The nanobody covered a patch of the bacterial divalent-cation tolerance protein CutA where helices, strands and loops meet, mixing exposed aromatic rings and prolines with glutamates.

CutA sequence: MTGINIVLTTCPSTEVAESIARKLVDEKLAACVNIISSVQSIYKWKGEVCAESECLLLIKTSVDRTEELKRMICEIHPYELPEVVVLNSTDGLKEYFEWVNNSVKREV

Starting nanobody: QVQLQESGGGLEQAGDSLRLSCAASGLTSGIKALGWFRQAPGKEREFVAYILLHVDYAYYTNSVKGRFTISRDNAKNTVYLQMNSLKPEDTAVYYCARIRLFRASPSNFDADYWGQGTQVTVSS

The predicted pose of the binder on its target:
Amino acid sequence: MTGINIVLTTCPSTEVAESIARKLVDEKLAACVNIISSVQSIYKWKGEVCAESECLLLIKTSVDRTEELKRMICEIHPYELPEVVVLNSTDGLKEYFEWVNNSVKREV
Amino acid sequence: QVQLQESGGGLEQAGDSLRLSCAASGLTSGIKALGWFRQAPGKEREFVAYILLHVDYAYYTNSVKGRFTISRDNAKNTVYLQMNSLKPEDTAVYYCARIRLFRASPSNFDADYWGQGTQVTVSS
């Protein structure tokens, strides 16, 4: 186990994505957030296939902070049912994972 | 639950400014967005603007962009609509509501907890 998760969420605009990302980093719930702009979301809604332009956030955090991170996302995210998907990492650069873990440690 | 109360409507001349207020009371936790709608006589209620309460973002319908500004004061649980450069077509009853966004498109949101409305009349 690496002790590190990547959390995915999508949001409606770059402005919202930046605001969420800054909040998560400021609260020490994420070490880093990548923002991928201009993703196309295709889904069915009320019987119709819809296409929307959205932003995807890739959020790096520790396993220990993931539950609090999910709660914060659900609180501040503009959608009533936000996409919040957790990916467990299986391998990677040890020193990078140490940096992620240290960046999200709770203050004592 | 949540109660929304609009205020600040009145009679104005074209080109004037007016500020509406929407005060929220009751159980306000869990509200993510508040918005303004308007209904002119004989027309359907239409979306005007919304503001997110937890992140800095506001969204406007095209006809009011650059003229109207939505803002919030979280300490007072109040949202404002500053209406500048008023036009006769802005004449309507303005309603505040809770906005529930399900996806990015405006067609994918609901509104509820409607206030009583405040009349705005703009004469030429």

Numbering runs sequentially along each chain, without an antibody scheme. All structures and binding changes came from computational prediction, not measurement.

## Design 1

Applied to the starting binder, p.Leu34Met, p.Leu101Ile, p.Phe102Gly and p.Arg103Pro were predicted to be detrimental to binding. In CDR3, Leu101 had rested on CutA's Pro78 and Tyr79, Phe102 on Trp45 and Glu80, and Arg103 on Tyr43; Leu34 made no lasting contact. The variant could not be placed reliably, perhaps because glycine and proline stripped away contact surface.

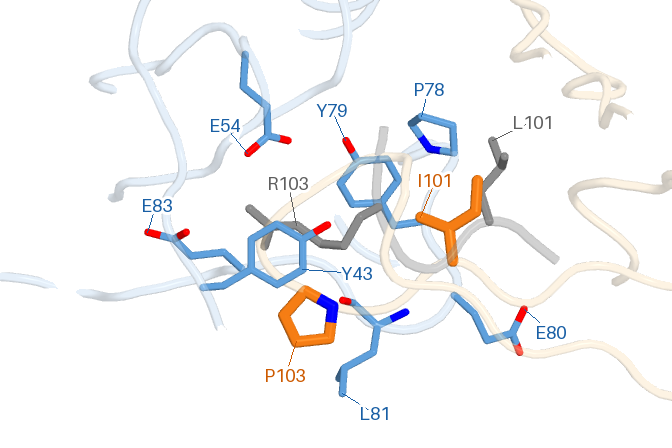
Swaps p.Leu101Ile and p.Arg103Pro near Tyr43, Pro78 and Tyr79, with old side chains gray, new ones orange and target residues blue. Throughout, dashed lines are the polar contacts of just the one model drawn; the text follows the consensus of the predictions, so the two can differ.

## Design 2

With p.Lys32Tyr and p.Ala104Trp, predicted binding deteriorated sharply. Lys32 in CDR1 had hydrogen-bonded to the backbone of CutA's Cys74, His77 and Tyr79, which a rigid tyrosine could hardly imitate. Ala104 had nestled against Pro12, Glu52 and Glu54. No dependable pose emerged.

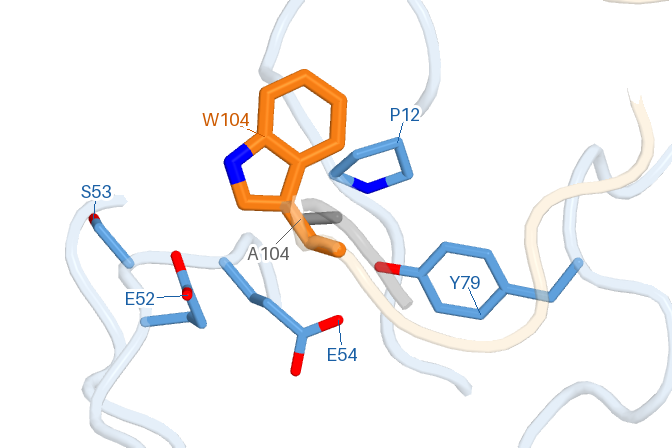
Swap p.Ala104Trp beside CutA's Pro12, Glu52 and Glu54.

## Design 3

Modelled binding under p.Lys32Gly, p.Tyr57Phe, p.Phe102Ile and p.Ser105Asn was severely impaired, and the pose was uncertain. Glycine removed the lysine's hydrogen-bonding amine, a plausible cause. However, Tyr57, lying on CutA's Glu15 and Val16, also lost its hydroxyl, and the residues facing Trp45 and Glu52 changed too.

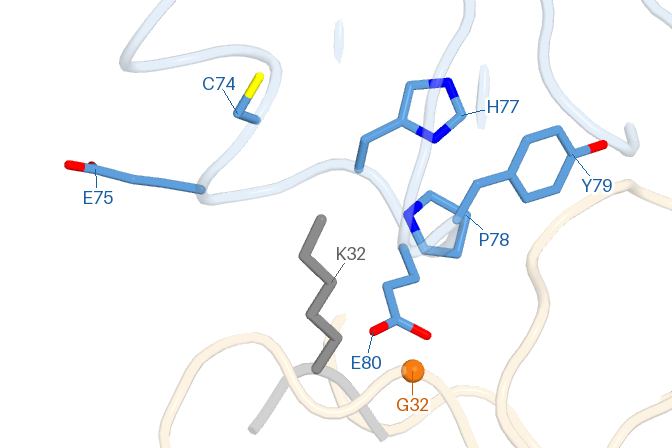
Swap p.Lys32Gly beside CutA's Cys74, His77 and Tyr79.

## Design 4

Predictions for p.Arg100His and p.Ala104Met suggested much poorer binding, with no trustworthy placement. Histidine lacks the reach and steady charge of Arg100, which had lain against CutA's Glu80, while methionine may have crowded the alanine's niche.

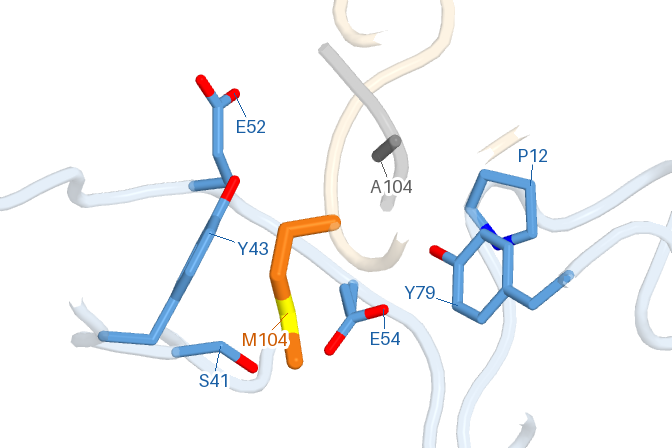
Swap p.Ala104Met among CutA's Pro12, Tyr43, Glu52 and Glu54.

## Design 5

Together, p.Phe102Pro, p.Arg103Pro, p.Ala104Gly and p.Asn108His were predicted to be highly detrimental. Asn108 had only grazed CutA, but the other swaps removed side chains lying on Trp45, Tyr43 and Pro12. Consecutive prolines may also have distorted CDR3, though the pose was too uncertain to tell.

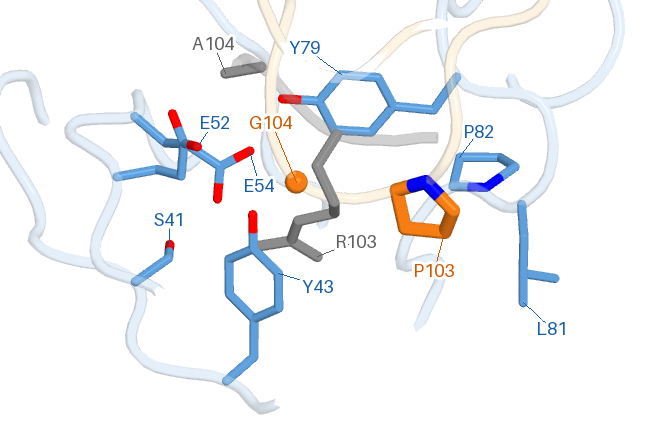
Swaps p.Ala104Gly and p.Arg103Pro, overlaid on the earlier pose, near CutA's Tyr43, Glu52 and Glu54.

## Design 6

After p.Thr28Ile, p.Val55Ile, p.Arg103Phe and p.Ser107Asp, computed binding fell steeply. Val55 had touched CutA's Ser19, while Thr28 and Ser107 had no stable contacts. No pose was credible, but losing an arginine and adding an aspartate plausibly suited this acidic surface poorly.

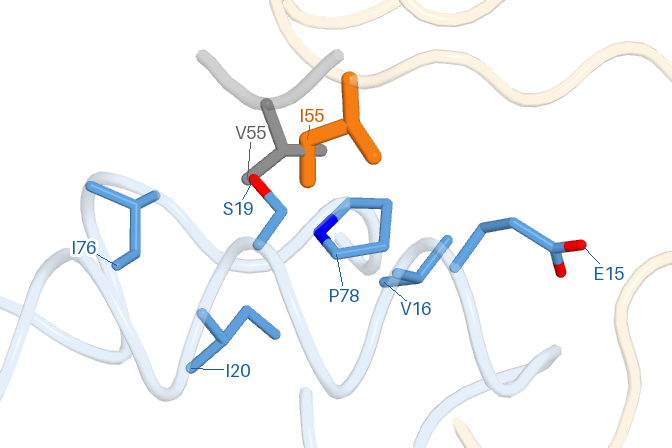
Swap p.Val55Ile near CutA's Val16, Ser19 and Ile20.

## Design 7

Predicted binding under p.Lys32Tyr and p.Phe102Tyr was badly impaired, again without a settled pose. Position 102 kept a ring to offer CutA's Trp45, so suspicion fell on losing the lysine's hydrogen bonds.

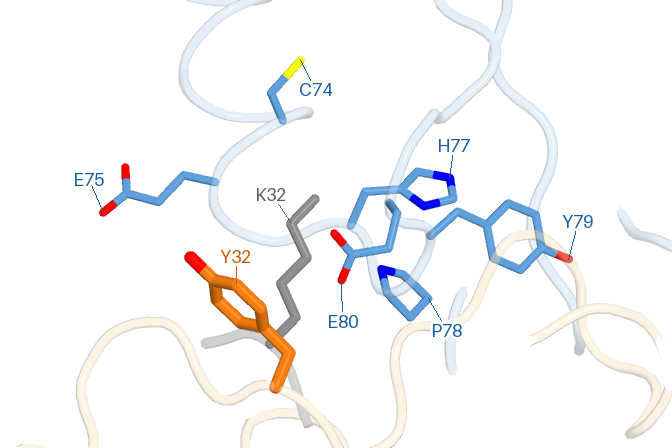
Swap p.Lys32Tyr beside CutA's Cys74, His77 and Tyr79.

## Design 8

Modelling p.Arg103Gly and p.Ser105His suggested poorer binding. Glycine left nothing to lean on CutA's Tyr43, and histidine added bulk where the backbone of Ser105 had bonded to Glu52. The variant's placement was unresolved, and the starting nanobody remained the best design so far.

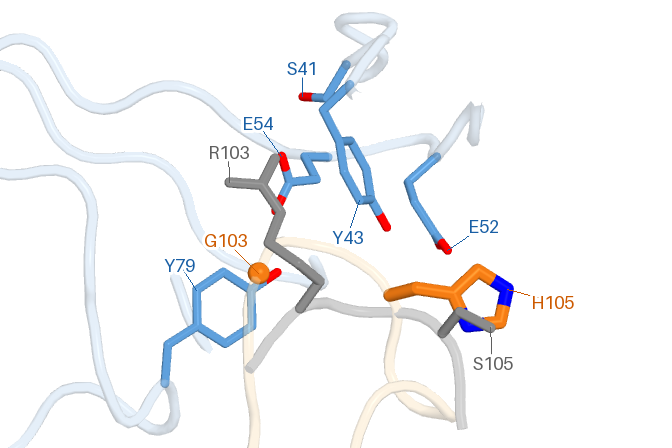
Swaps p.Arg103Gly and p.Ser105His, overlaid on the earlier pose, near CutA's Tyr43 and Glu52.

## Design 9

The pair p.Leu52Ser and p.Ser105Asn was predicted to be strongly beneficial. Oddly, both positions loosened their hold: Ser52 in CDR2 only brushed CutA's Pro78, where leucine had packed, and Asn105 lost the backbone bond to Glu52. Arg103 also left Tyr43. But Val55 now reached Pro78, Tyr57 reached Pro12, and Lys32 lay against Tyr79, so the smaller serine may have let its neighbours settle closer. Both swaps were carried forward.

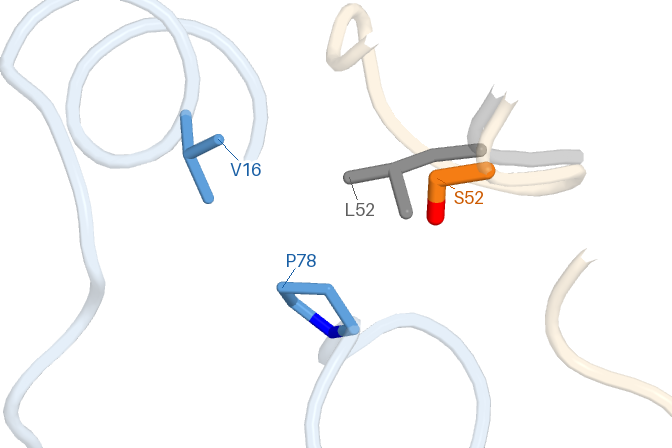
Swap p.Leu52Ser near CutA's Val16 and Pro78.

## Design 10

With p.Asp56Pro, p.Phe102Tyr and p.Ala104Gly, predicted binding improved over design 9. Pro56 sat against CutA's Glu15 and Ser19, which aspartate had only skimmed, probably easing charge repulsion. Tyr102 kept the Trp45 and Glu80 contacts. Gly104 gave up the alanine's packing, while Arg103 moved from Trp45 to Tyr43 and hydrogen-bonded to Ser41. This became the best design so far.

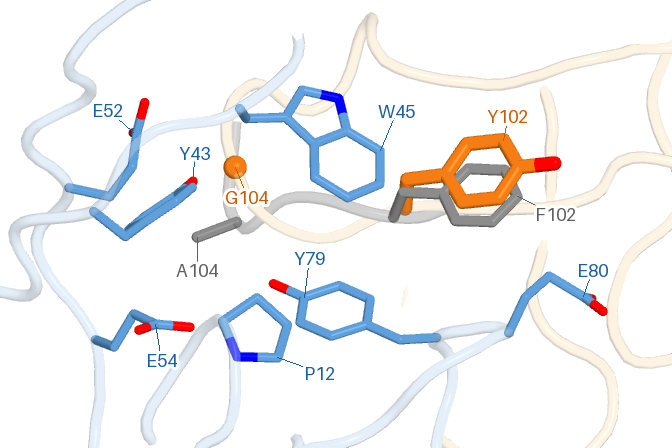
Swaps p.Ala104Gly and p.Phe102Tyr near CutA's Tyr43, Trp45, Glu52 and Glu80.

## Design 11

Computed binding under p.Leu101Ile, p.Tyr102His, p.Gly104Trp and p.Asn105Phe was improved. Ile101 preserved the leucine's packing and its backbone bond with CutA's Glu80. His102 kept Glu80 but released Trp45, which Trp104 and Phe105 now covered, with Trp104 also replacing Arg103 on Tyr43. Burying those exposed rings probably helped. Tryptophan at 104 had fared differently in design 2, where Lys32 was missing and the surrounding loop differed. All four swaps were kept.

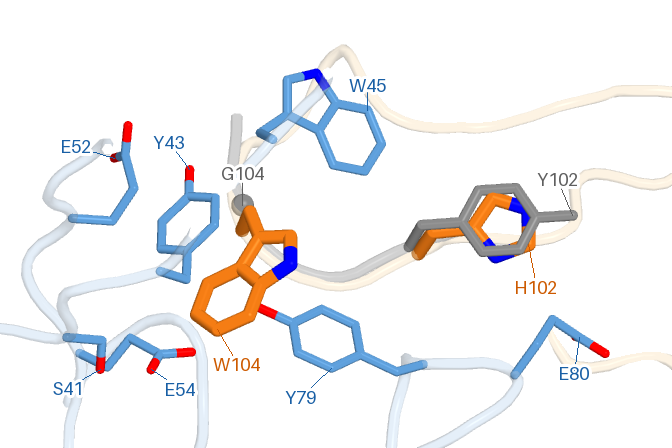
Swaps p.Gly104Trp and p.Tyr102His near CutA's Tyr43, Trp45 and Glu80.

## Design 12

Predictions for p.Ile101Gly, p.Arg103His, p.Trp104Met and p.Asn108Ser suggested far poorer binding than design 11. Arg103 had been hydrogen-bonded to CutA's Thr10 and salt-bridged to Glu54 and Glu83; histidine merely grazed Trp45. Gly101 lost its grip on Pro78 and Tyr79, and Met104 and Ser108 let go of the target's rings. New backbone bonds from His102 to Pro78 and Glu80 evidently could not compensate.

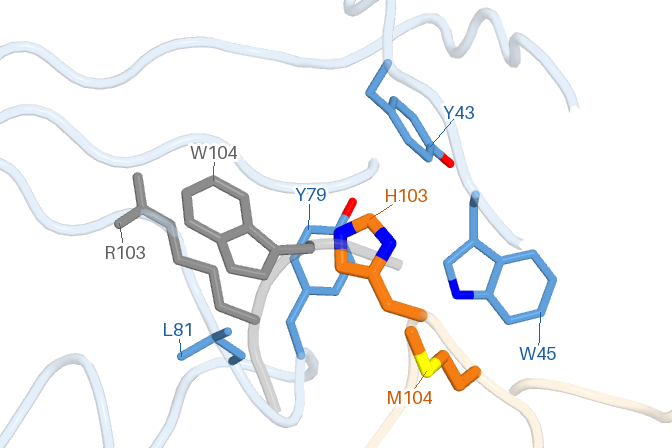
Swaps p.Trp104Met and p.Arg103His near CutA's Tyr43, Trp45 and Tyr79, with the old binder overlaid on the new pose.

## Design 13

Applied to design 11, p.Ser52Leu, p.Pro56Asp, p.His102Arg and p.Arg103Gly were predicted to be very damaging, leaving no reliable pose. They restored the starting CDR2, including the aspartate near CutA's Glu15, and removed the salt-bridging arginine. An arginine one position earlier apparently did not make up for this.

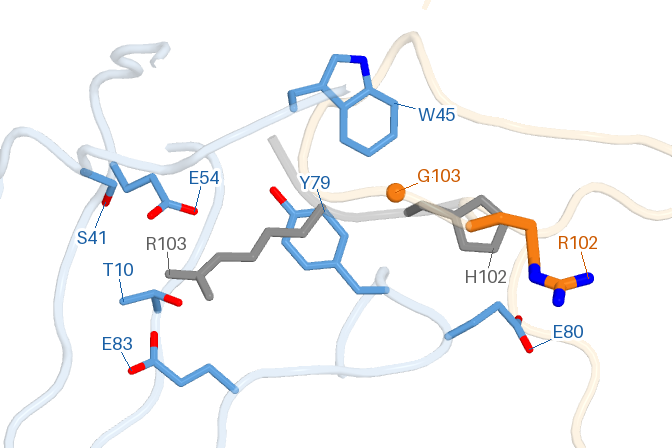
Swaps p.Arg103Gly and p.His102Arg, overlaid on the earlier pose, near CutA's Glu54, Glu80 and Glu83.

## Design 14

With p.Lys32Arg, p.Ile101Met and p.Trp104Ser, modelled binding deteriorated greatly. Arg32 gained a salt bridge to CutA's Glu80 but lost the bond to Tyr79's backbone, while Met101 kept the isoleucine's contacts. Ser104 hydrogen-bonded to Tyr43 and touched Glu52 instead of covering the rings. Phe105 also left Trp45, and Tyr57 left Pro78. The new polar contacts seemed a poor trade for aromatic packing.

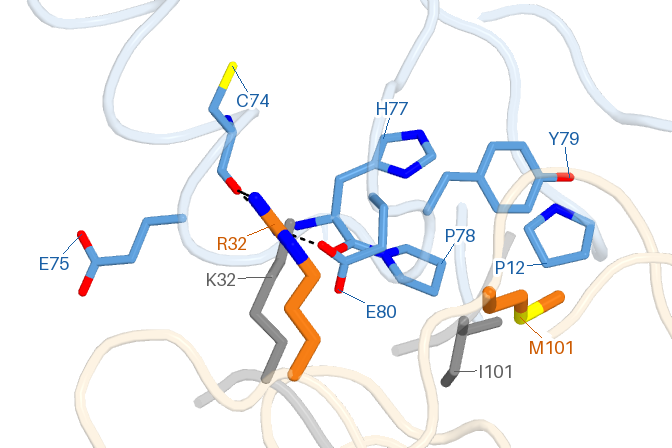
Swaps p.Lys32Arg and p.Ile101Met along CutA's Cys74 to Glu80.

## Design 15

Expected binding under p.Arg103Tyr and p.Asn108Val was heavily impaired, and the binder could not be positioned with confidence. Tyrosine cannot form salt bridges with CutA's Glu54 and Glu83, and valine replaced an asparagine that had rested on Trp45; either could have mattered.

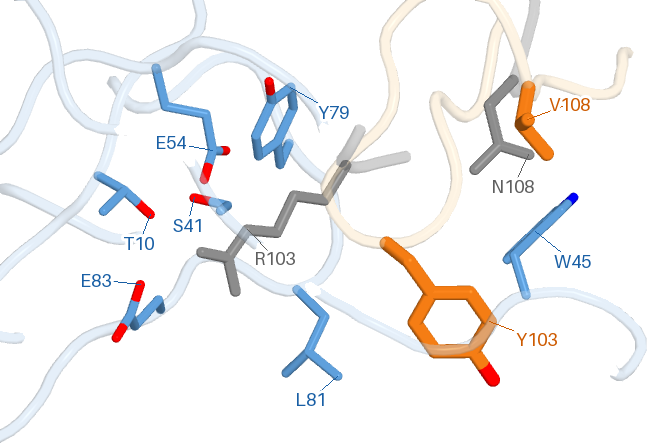
Swaps p.Arg103Tyr and p.Asn108Val, overlaid on the earlier pose, near CutA's Trp45, Glu54 and Glu83.

## Design 16

Modelling p.His54Val, p.Ile99His and p.Asn108Val suggested much poorer binding. Val54 still met CutA's Ile76, but His99 lost a faint contact with Glu80 and Val108 lost Trp45. Phe105 slipped off Trp45 and Tyr57 off Pro78, although Arg103 regained Tyr43. These shifts only partly explained so large a drop.

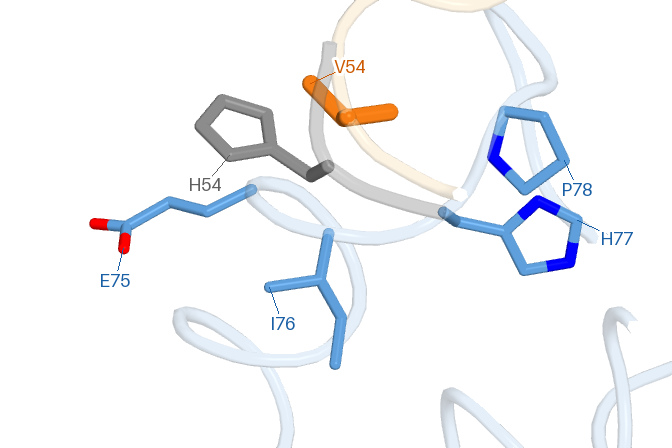
Swap p.His54Val beside CutA's Ile76 and Pro78.

## Design 17

The swaps p.Arg103Pro, p.Trp104Gly, p.Phe105Ser and p.Ser107Lys were predicted to be strongly detrimental. Pro103 touched CutA's Tyr79 but had no salt bridges, Gly104 and Ser105 abandoned the aromatic packing, and Lys107 found no partner. His102 shifted from Glu80 to Trp45, and Asn108 hydrogen-bonded to that ring, apparently too little to replace what was lost.

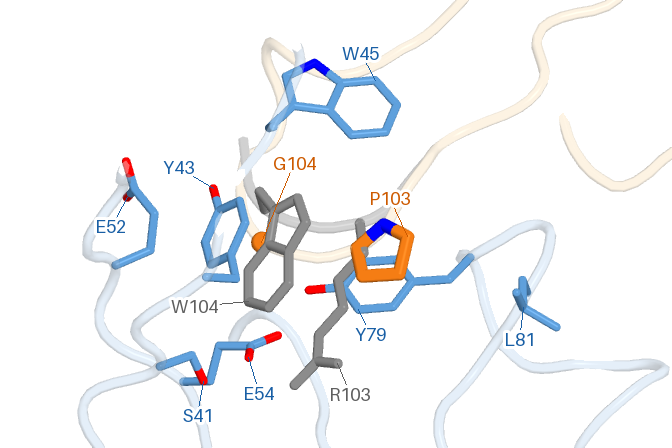
Swaps p.Trp104Gly and p.Arg103Pro near CutA's Tyr43, Trp45 and Glu54.

## What the target wants

Design 11 was the best overall, with a confidently modelled interface and far better predicted binding than the start.

Its sequence: QVQLQESGGGLEQAGDSLRLSCAASGLTSGIKALGWFRQAPGKEREFVAYISLHVPYAYYTNSVKGRFTISRDNAKNTVYLQMNSLKPEDTAVYYCARIRIHRWFPSNFDADYWGQGTQVTVSS

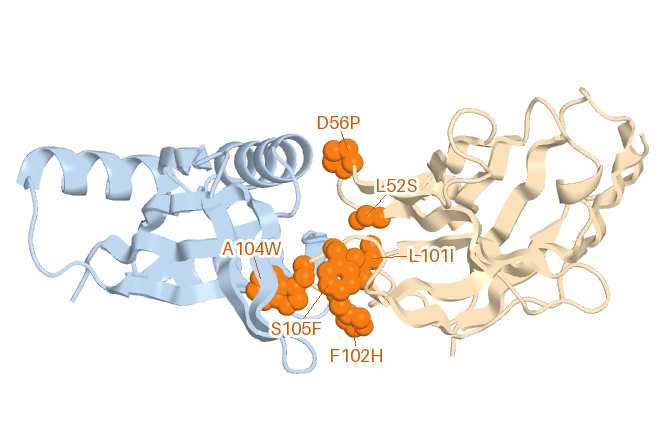
The final complex, with CutA pale blue, the nanobody pale orange and side chains that differ from the start as orange spheres.

Because swaps always came in groups, individual roles remain inferences. The predictions favored a binder that held CutA's Cys74 to Glu80 stretch with lysine at 32 and an aliphatic residue at 101, whose backbone paired with Glu80. In CDR2 they favored a small residue at 52 and proline at 56, with Val55 and Tyr57 covering the target's Val16 and Pro78. In CDR3 they favored arginine at 103 for Glu54 and Glu83, and large aromatics at 104 and 105, backed by Asn108, for Tyr43 and Trp45.

Every design that replaced Lys32 or Arg103 was predicted to bind worse. The predictions also argued against adding acidic residues near this glutamate-rich surface, and against stripping away the rings that covered Trp45, even in exchange for new hydrogen bonds.